# Reading a nanobody interface with a TerB family protein

The target is a TerB family tellurite resistance protein from Spirosoma, possibly a single domain of it. The binder is a 119-residue nanobody, numbered sequentially rather than by an antibody scheme.

Target sequence: MYSPEISLGFGSIVYALSKLDGHVQKEETQIAQFLLSEGPHSALALSGYFLRESVQESAEDAYAFGMRRLIDKRAELTERTKRRFVTILLRVARSHEGMSPAELLFIRTFWRDIQPL

Starting design: QVQLVESGGGLVQAGGSLRLSCAASGSTSGILEQGWYRQAPGKQRELVATISKFGIIKYADSVKGRFTISRDNAKNTVYLQMNSLKPEDTAVYYCRHRFLTSEGTEAYWGQGTQVTVSS

The predicted pose of the binder on its target:
């Protein structure tokens, strides 16, 4: 199991995906809450998401915060965990009307950014 | 280290156009956001336009519809097309890039390029 810091960081990354268009959709929030609740340290992952939503943090700042947490704890990131993270992002992005080009680019960028970790 | 070099500033009459360029040299891995800020004499530096690594674009209200930010990743260059220029657009324009580094999030600034819009 990975540390709470990774869960906090990933919650922030899921928020960044949801915030890409400037507005978080209710359907995305619901699926994000469900998927983050199934993971380790779920209360902290949810805090990573919902505290940022409450202050309307930008997608870029949330991504930077989340990636910093993953980089700091990169020794704990297995290939299985990296794939699970991408799968969660895909499910959130598809929670309504399909995936936008911006969301696809975000997920591809995230996969590229975590590969060398 | 990343170095940012602005070009394209100058003197132009009101209603005219200028295109600013910001060329980046050095490592550009980890980029989060690229943008333009300006500072008029006696005023604080203000955001003009930004473009994120994900393609999200923001403009200051005062330039919406007149200015367009764009980038060419192959040339490591960010542009600001400035149309319908007004005397109040007179300022030093600065390029800024934000990066995710091993030390956190860091910002780098160019030296600035003067834009002067005459009546």

The nanobody sits against the target's helices. From CDR1, Leu32 rests on target Ala64, while Glu33 lies near the similarly charged target Glu60. In CDR2, Ser52 hydrogen-bonds to that glutamate, Lys53 pairs with target Asp113, and Phe54 nestles among target Leu20, Tyr63, Phe106 and Thr109. In CDR3, Arg98 forms a salt bridge with target Asp61, and Thr101 and Ser102 make backbone hydrogen bonds with target Arg68.

All structures and binding outcomes here are computed, not measured. Each design is built on and compared with the baseline, the best design so far. Changes always refer to binder residues.

## 1. Gly55Asn and Leu100Met

Predicted affinity is much higher, and this design becomes the baseline. In CDR2, Gly55 has no stable contact, whereas asparagine reaches target Leu105. In CDR3, Leu100 only grazes target Ala64, Met67, Arg68 and Ile71, while methionine settles against Ala64 and Met67. Its flexible, unbranched chain may follow this nonpolar surface more closely, though either change could account for the gain.

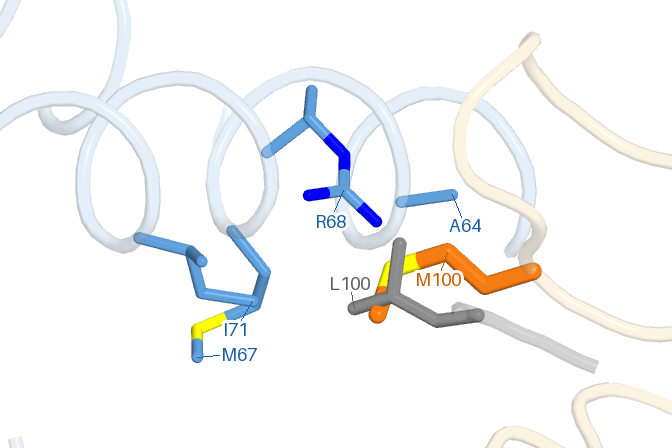
Leu100Met beside target Ala64, Met67, Arg68 and Ile71, with the old side chain gray, the new one orange and target residues blue. Throughout, dashed lines are the polar contacts of just the one model drawn; a bond that most other predictions lack is treated as absent in the text.

## 2. Ser52Asn, Gly104Ser and Thr105Asn

Together these give higher predicted affinity, and all are carried forward. Asn52 keeps serine's hydrogen bond and packing with target Glu60. In CDR3, Ser104 adds a backbone hydrogen bond to target Arg68, and Asn105 bonds to it too, where glycine and threonine offered little contact. Arginine has several donor groups, so it can satisfy multiple partners.

Elsewhere, binder Arg98 gains a salt bridge to target Glu60 and binder Met100 meets target Arg68, although binder Lys53 now approaches the positive target Arg112.

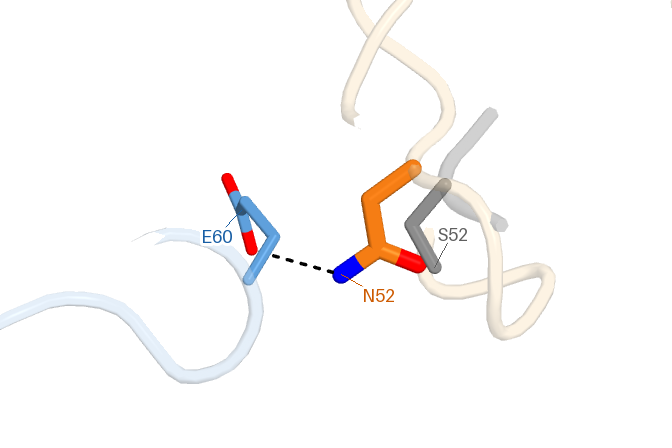
Ser52Asn beside target Glu60.

## 3. Phe54Met, Glu103Arg and Ser104Arg

Predicted affinity is much lower, so the baseline stays. The design cannot be placed reliably on the target, leaving its contacts unknown. Methionine removes the flat ring that lies among target Leu20, Tyr63, Phe106 and Thr109. The new arginines also put positive charge at positions neighboring target Arg68, which could repel them.

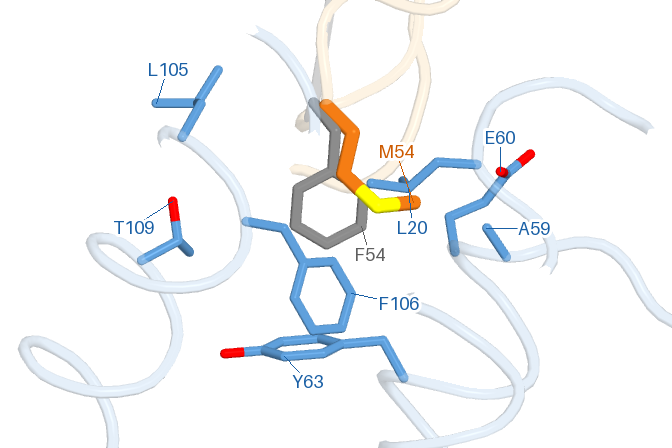
Phe54Met laid onto the baseline's pose, near target Leu20, Tyr63, Phe106 and Thr109.

## 4. Lys53Leu and Glu106Val

This pair makes predicted affinity higher and joins the baseline. Lys53 touches target Tyr63 and pairs with Asp113, but also sits near Arg112. Leucine gives up both the attraction and the repulsion, lying against target Glu60 and Tyr63. A neutral side chain may suit these mixed charges better.

Binder position 106, in CDR3, has no lasting contact either way, so contacts cannot explain any part it plays. Binder Met100 loses its packing with target Arg68.

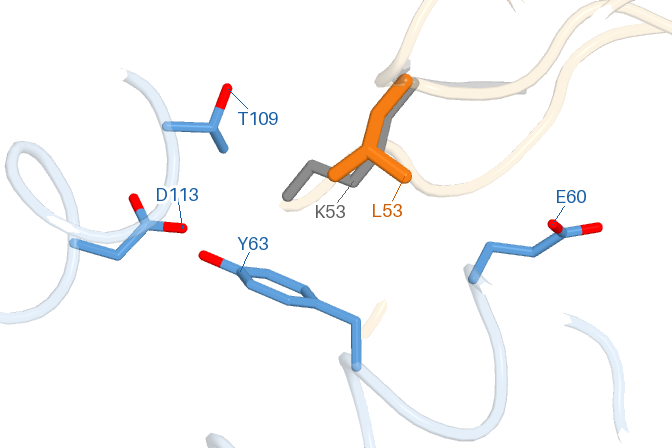
Lys53Leu among target Glu60, Tyr63, Thr109 and Asp113.

## 5. Leu32Ala and Glu103Pro

The result is much lower predicted affinity, and neither change is kept. Alanine loses leucine's contact with target Ala64 and merely brushes Glu60. Pro103, like the glutamate, only skims target Arg68, but binder Thr101 and Ser104 lose their backbone bonds to that arginine. Binder Met100 also shifts from target Met67 to Tyr63. Proline's constrained backbone may be reshaping CDR3.

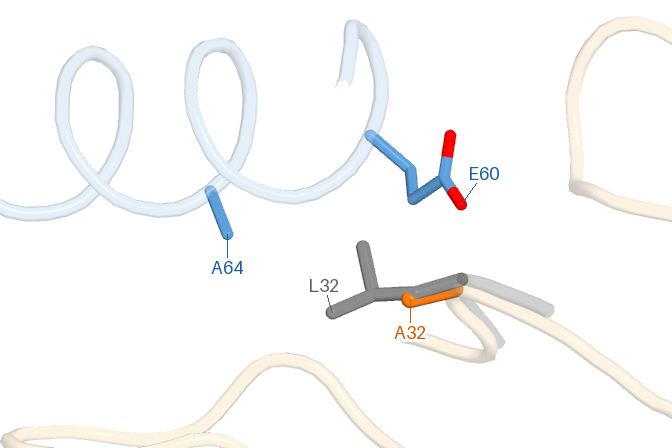
Leu32Ala near target Glu60 and Ala64.

## 6. Met100Pro and Asn105Thr

Predicted affinity is lower, and the baseline holds. Proline retains only a faint contact with target Ala64, where methionine covers both Ala64 and Met67. Threonine gives up asparagine's bond to target Arg68 and just grazes Asp61. The backbone bonds from binder Thr101 and Ser104 disappear too, suggesting a disturbance across the loop.

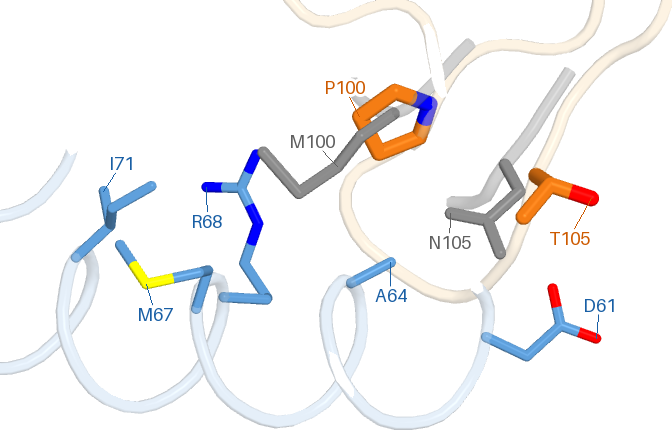
Met100Pro and Asn105Thr near target Asp61, Ala64, Met67 and Arg68.

## 7. Glu33Trp and Asn105Gln

With these changes, predicted affinity is much lower and the design is dropped. Tryptophan replaces a likely repulsion from target Glu60 with packing, but binder Arg98 loses its salt bridge to that residue. The bulky ring may crowd the pairing. Gln105 carries asparagine's amide on a longer chain, yet misses target Arg68 and only brushes Asp61 and Ala64.

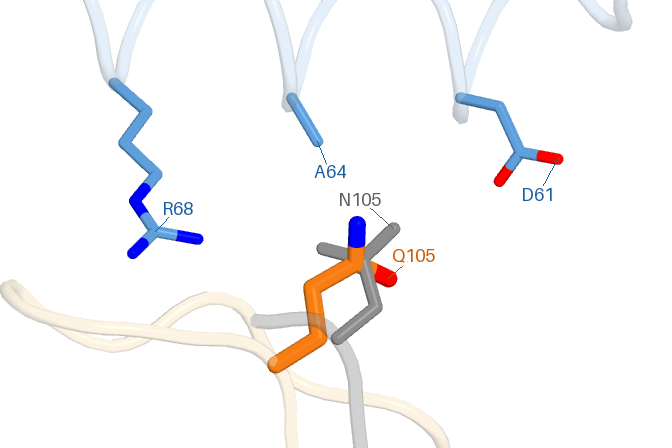
Asn105Gln near target Asp61, Ala64 and Arg68.

## 8. Glu33Tyr, Leu53Val and Ile56Met

This design has much lower predicted affinity and is set aside. Tyr33 finds no stable partner. The shorter Val53 leaves target Glu60 and Tyr63 for glancing contacts with Leu105, Thr109 and Arg112. In CDR2, Met56 touches target Leu20 as isoleucine does.

Binder Leu32 and Met100 gain contact with target Tyr63, and binder Phe54 with target Ala59. These apparently fail to offset the losses, which include the Arg98 bridge to target Glu60 and Met100's contact with target Ala64.

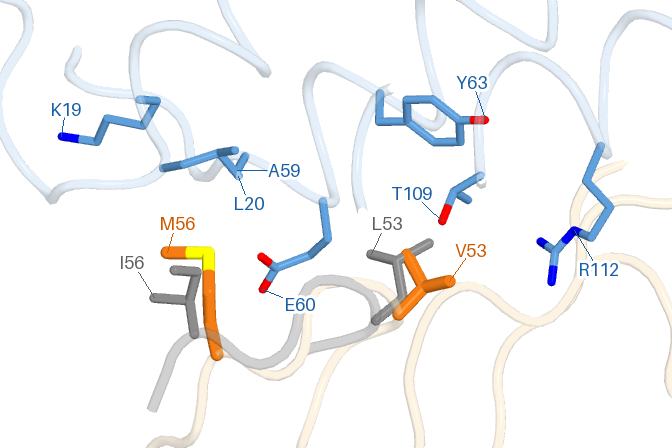
Leu53Val and Ile56Met near target Leu20, Glu60, Tyr63, Thr109 and Arg112.

## 9. Ile56Val, Ser102Asp and Ser104Thr

Predicted affinity comes out lower, leaving the baseline in place. Valine, a carbon shorter than isoleucine, trades firm contact with target Leu20 for light contact with Leu20 and Ala102. Asp102 makes a backbone bond with target Arg68, which the baseline's serine only skims, and Thr104 preserves the existing one. Weaker nonpolar packing is a plausible cause, though it is not isolated.

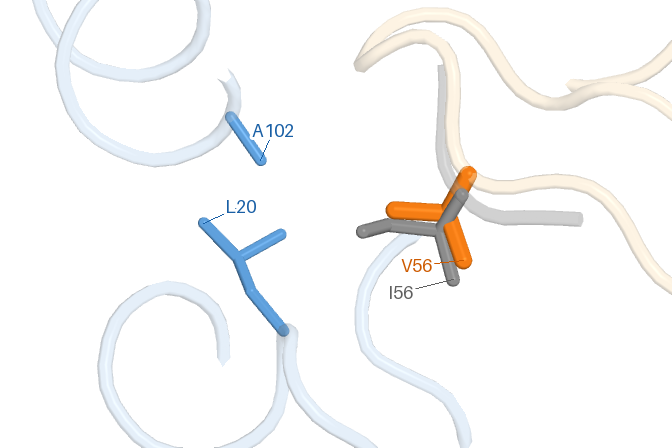
Ile56Val beside target Leu20 and Ala102.

## 10. Glu33Arg, Phe54His and Asn55Thr

Here predicted affinity is much lower, and the changes are discarded. No trustworthy binding position emerges. Arg33 could in principle attract target Glu60, but histidine brings a smaller, polar ring to phenylalanine's largely hydrophobic site, and threonine replaces the asparagine touching target Leu105. Their separate effects cannot be told apart.

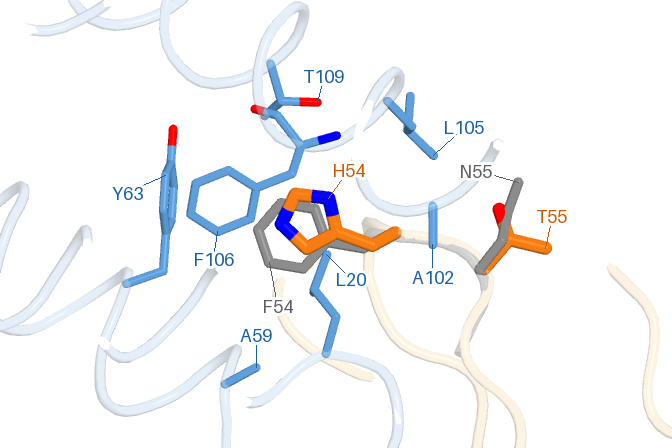
Phe54His and Asn55Thr laid onto the baseline's pose, near target Leu20, Tyr63, Leu105 and Phe106.

## 11. Asn52Ser and Met100Leu

Restoring these starting residues gives much lower predicted affinity, so the baseline stands. Ser52 still bonds to target Glu60, while Leu100 lies against target Met67 and Ile71 instead of Ala64 and Met67.

Binder Leu53 moves from target Glu60 to Thr109, binder Arg98 loses its Glu60 bridge, and binder Asn105 loses its bond to target Arg68. Asn52, Met100 or both may therefore help position their neighbors.

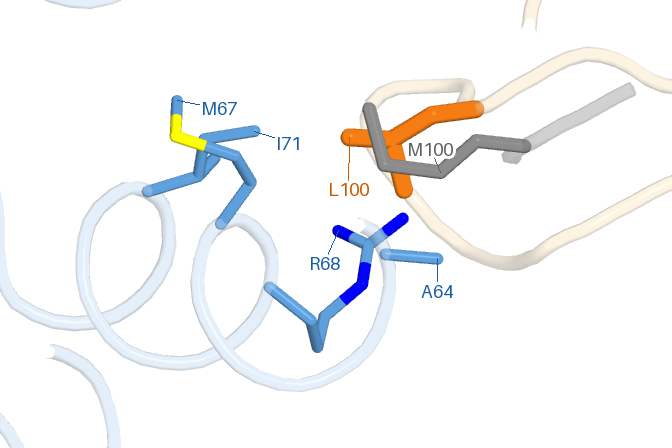
Met100Leu beside target Ala64, Met67, Arg68 and Ile71.

## 12. Met100Ile and Asn105Gln

Predicted affinity is much lower, and the pair is not retained. Isoleucine, branched near the backbone, keeps contact with target Ala64 but loses Met67. Gln105 rests on target Ala64 instead of bonding to Arg68, and binder Ser104 also loses its backbone bond there. Glutamine again fails to stand in for asparagine, perhaps because its amide sits too far out.

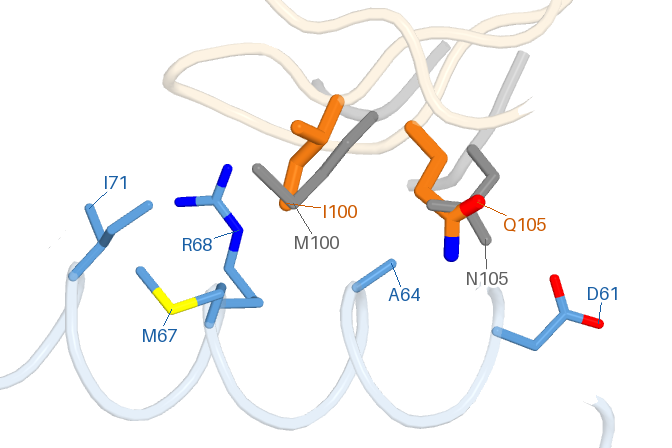
Met100Ile and Asn105Gln near target Asp61, Ala64, Met67 and Arg68.

## 13. Leu32Gly and Ile56Val

Shortening these side chains yields much lower predicted affinity, and the baseline remains. The modelled placement is too uncertain to read contacts from. Glycine removes the side chain resting on target Ala64, and valine trims the one against target Leu20, so the binder may lose support in both CDR1 and CDR2.

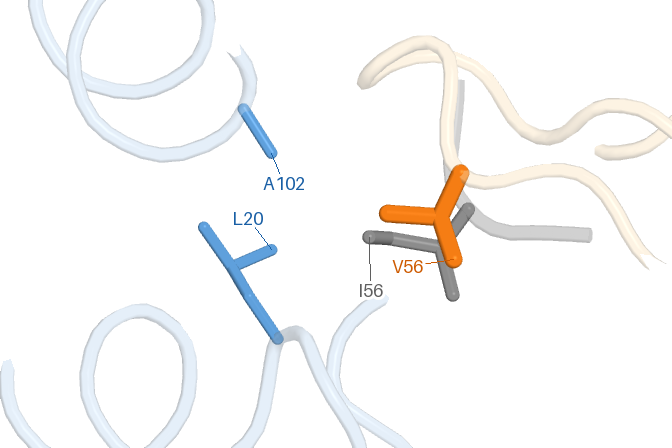
Ile56Val near target Leu20 and Ala102.

## 14. Phe54Leu and Met100Val

For this pair, predicted affinity is much lower and neither change survives. The binder finds no dependable docking arrangement. Both replacements are hydrophobic, but leucine lacks the flat face offered to target Tyr63 and Phe106, and valine lacks methionine's reach toward target Met67. Shape probably matters as well as hydrophobicity.

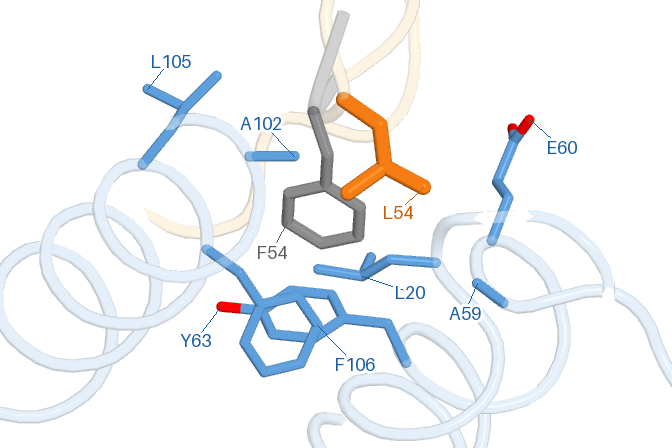
Phe54Leu among target Leu20, Tyr63, Leu105 and Phe106.

## 15. Phe54Gly and Arg98Leu

The design shows much lower predicted affinity and goes no further. Its position on the target is unresolved. Glycine removes the ring altogether, and leucine cannot reproduce arginine's salt bridges with target Glu60 and Asp61. Either loss could plausibly undermine the interface.

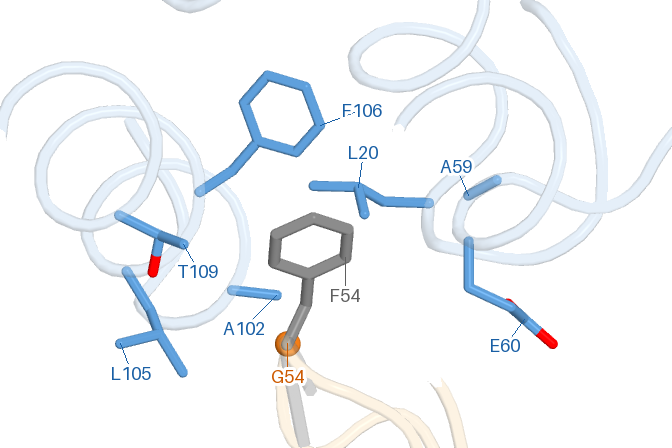
Phe54Gly laid onto the baseline's pose, near target Leu20, Phe106 and Thr109.

## 16. Phe54Tyr and Ser104Asn

Predicted affinity is much lower, so the baseline is unchanged. Tyrosine keeps target Leu20, Tyr63 and Phe106 but exchanges Thr109 for Ala59. Asn104 preserves the backbone bond to target Arg68. Binder Ile56 gains contact with target Ala102, while binder Asn52 loses its packing with target Glu60. These modest shifts do not readily explain the drop, though tyrosine's hydroxyl may be costly to bury.

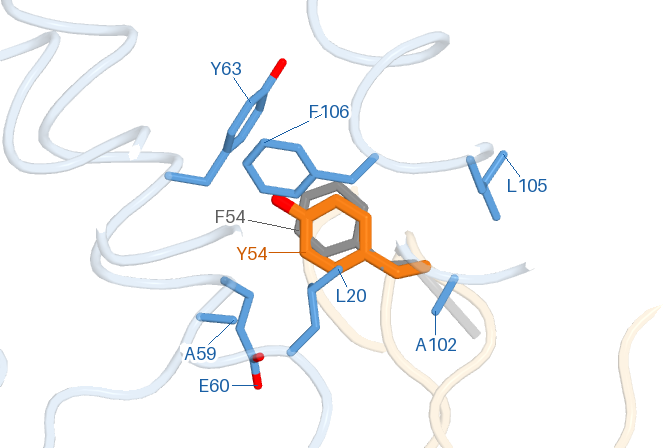
Phe54Tyr among target Leu20, Ala59, Tyr63 and Phe106.

## 17. Arg98Asp and Thr101Ile

These changes leave predicted affinity much lower and are not adopted. No convincing complex is modelled. Aspartate reverses the charge facing target Glu60 and Asp61, probably turning attraction into repulsion. Isoleucine could in principle keep threonine's backbone bond to target Arg68, so its contribution is unclear.

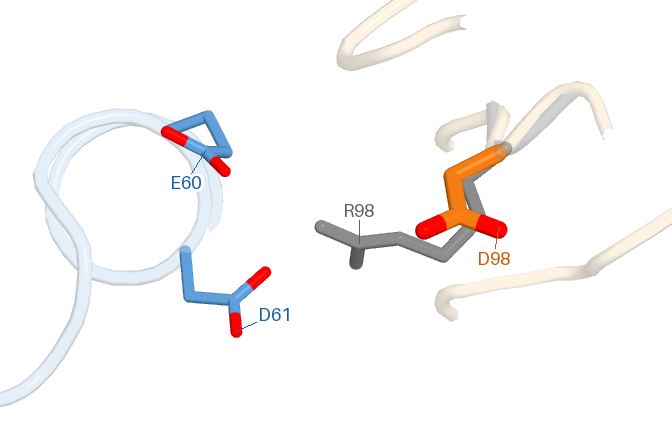
Arg98Asp laid onto the baseline's pose, beside target Glu60 and Asp61.

## What this target wants from a binder

Design 4 is the best overall, with a confidently modelled interface and much higher predicted affinity than the start. It carries Ser52Asn, Lys53Leu, Gly55Asn, Leu100Met, Gly104Ser, Thr105Asn and Glu106Val.

Final design: QVQLVESGGGLVQAGGSLRLSCAASGSTSGILEQGWYRQAPGKQRELVATINLFNIIKYADSVKGRFTISRDNAKNTVYLQMNSLKPEDTAVYYCRHRFMTSESNVAYWGQGTQVTVSS

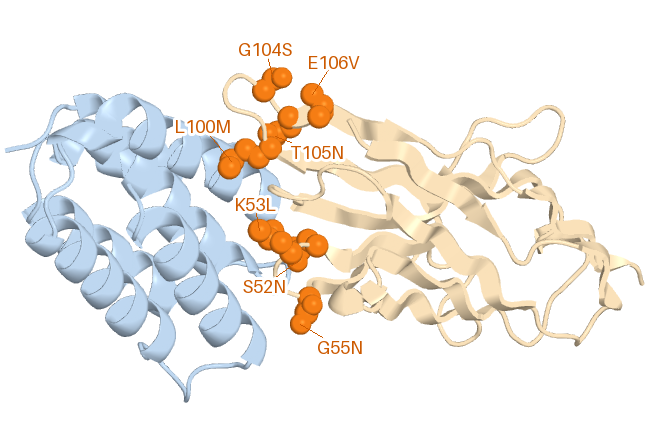
The final complex, with the target pale blue, the binder pale orange and side chains that differ from the start as orange spheres.

Since changes always come in groups, each single-position preference is an inference. The predictions favor close nonpolar packing: binder Phe54 among target Leu20, Tyr63, Phe106 and Thr109, flanked by binder Leu53 against target Tyr63 and binder Ile56 against target Leu20. Binder Leu32 covers target Ala64, and the flexible Met100 spans target Ala64 and Met67. Binder Asn55 adds contact with target Leu105.

For the target's charged residues, the predictions favor well-placed polar partners. Target Glu60 and Asp61 take a positive Arg98 from the binder, with Asn52 hydrogen-bonding to Glu60. Target Arg68 takes backbone bonds from binder Thr101 and Ser104 and a hydrogen bond from the short amide Asn105.

The predictions argue against replacing binder Phe54, even with another ring, shortening the nonpolar side chains, removing Arg98's charge, or putting proline at 100 or 103. They also caution against large replacements for binder Glu33: despite its closeness to target Glu60, every design that changes it has much lower predicted affinity.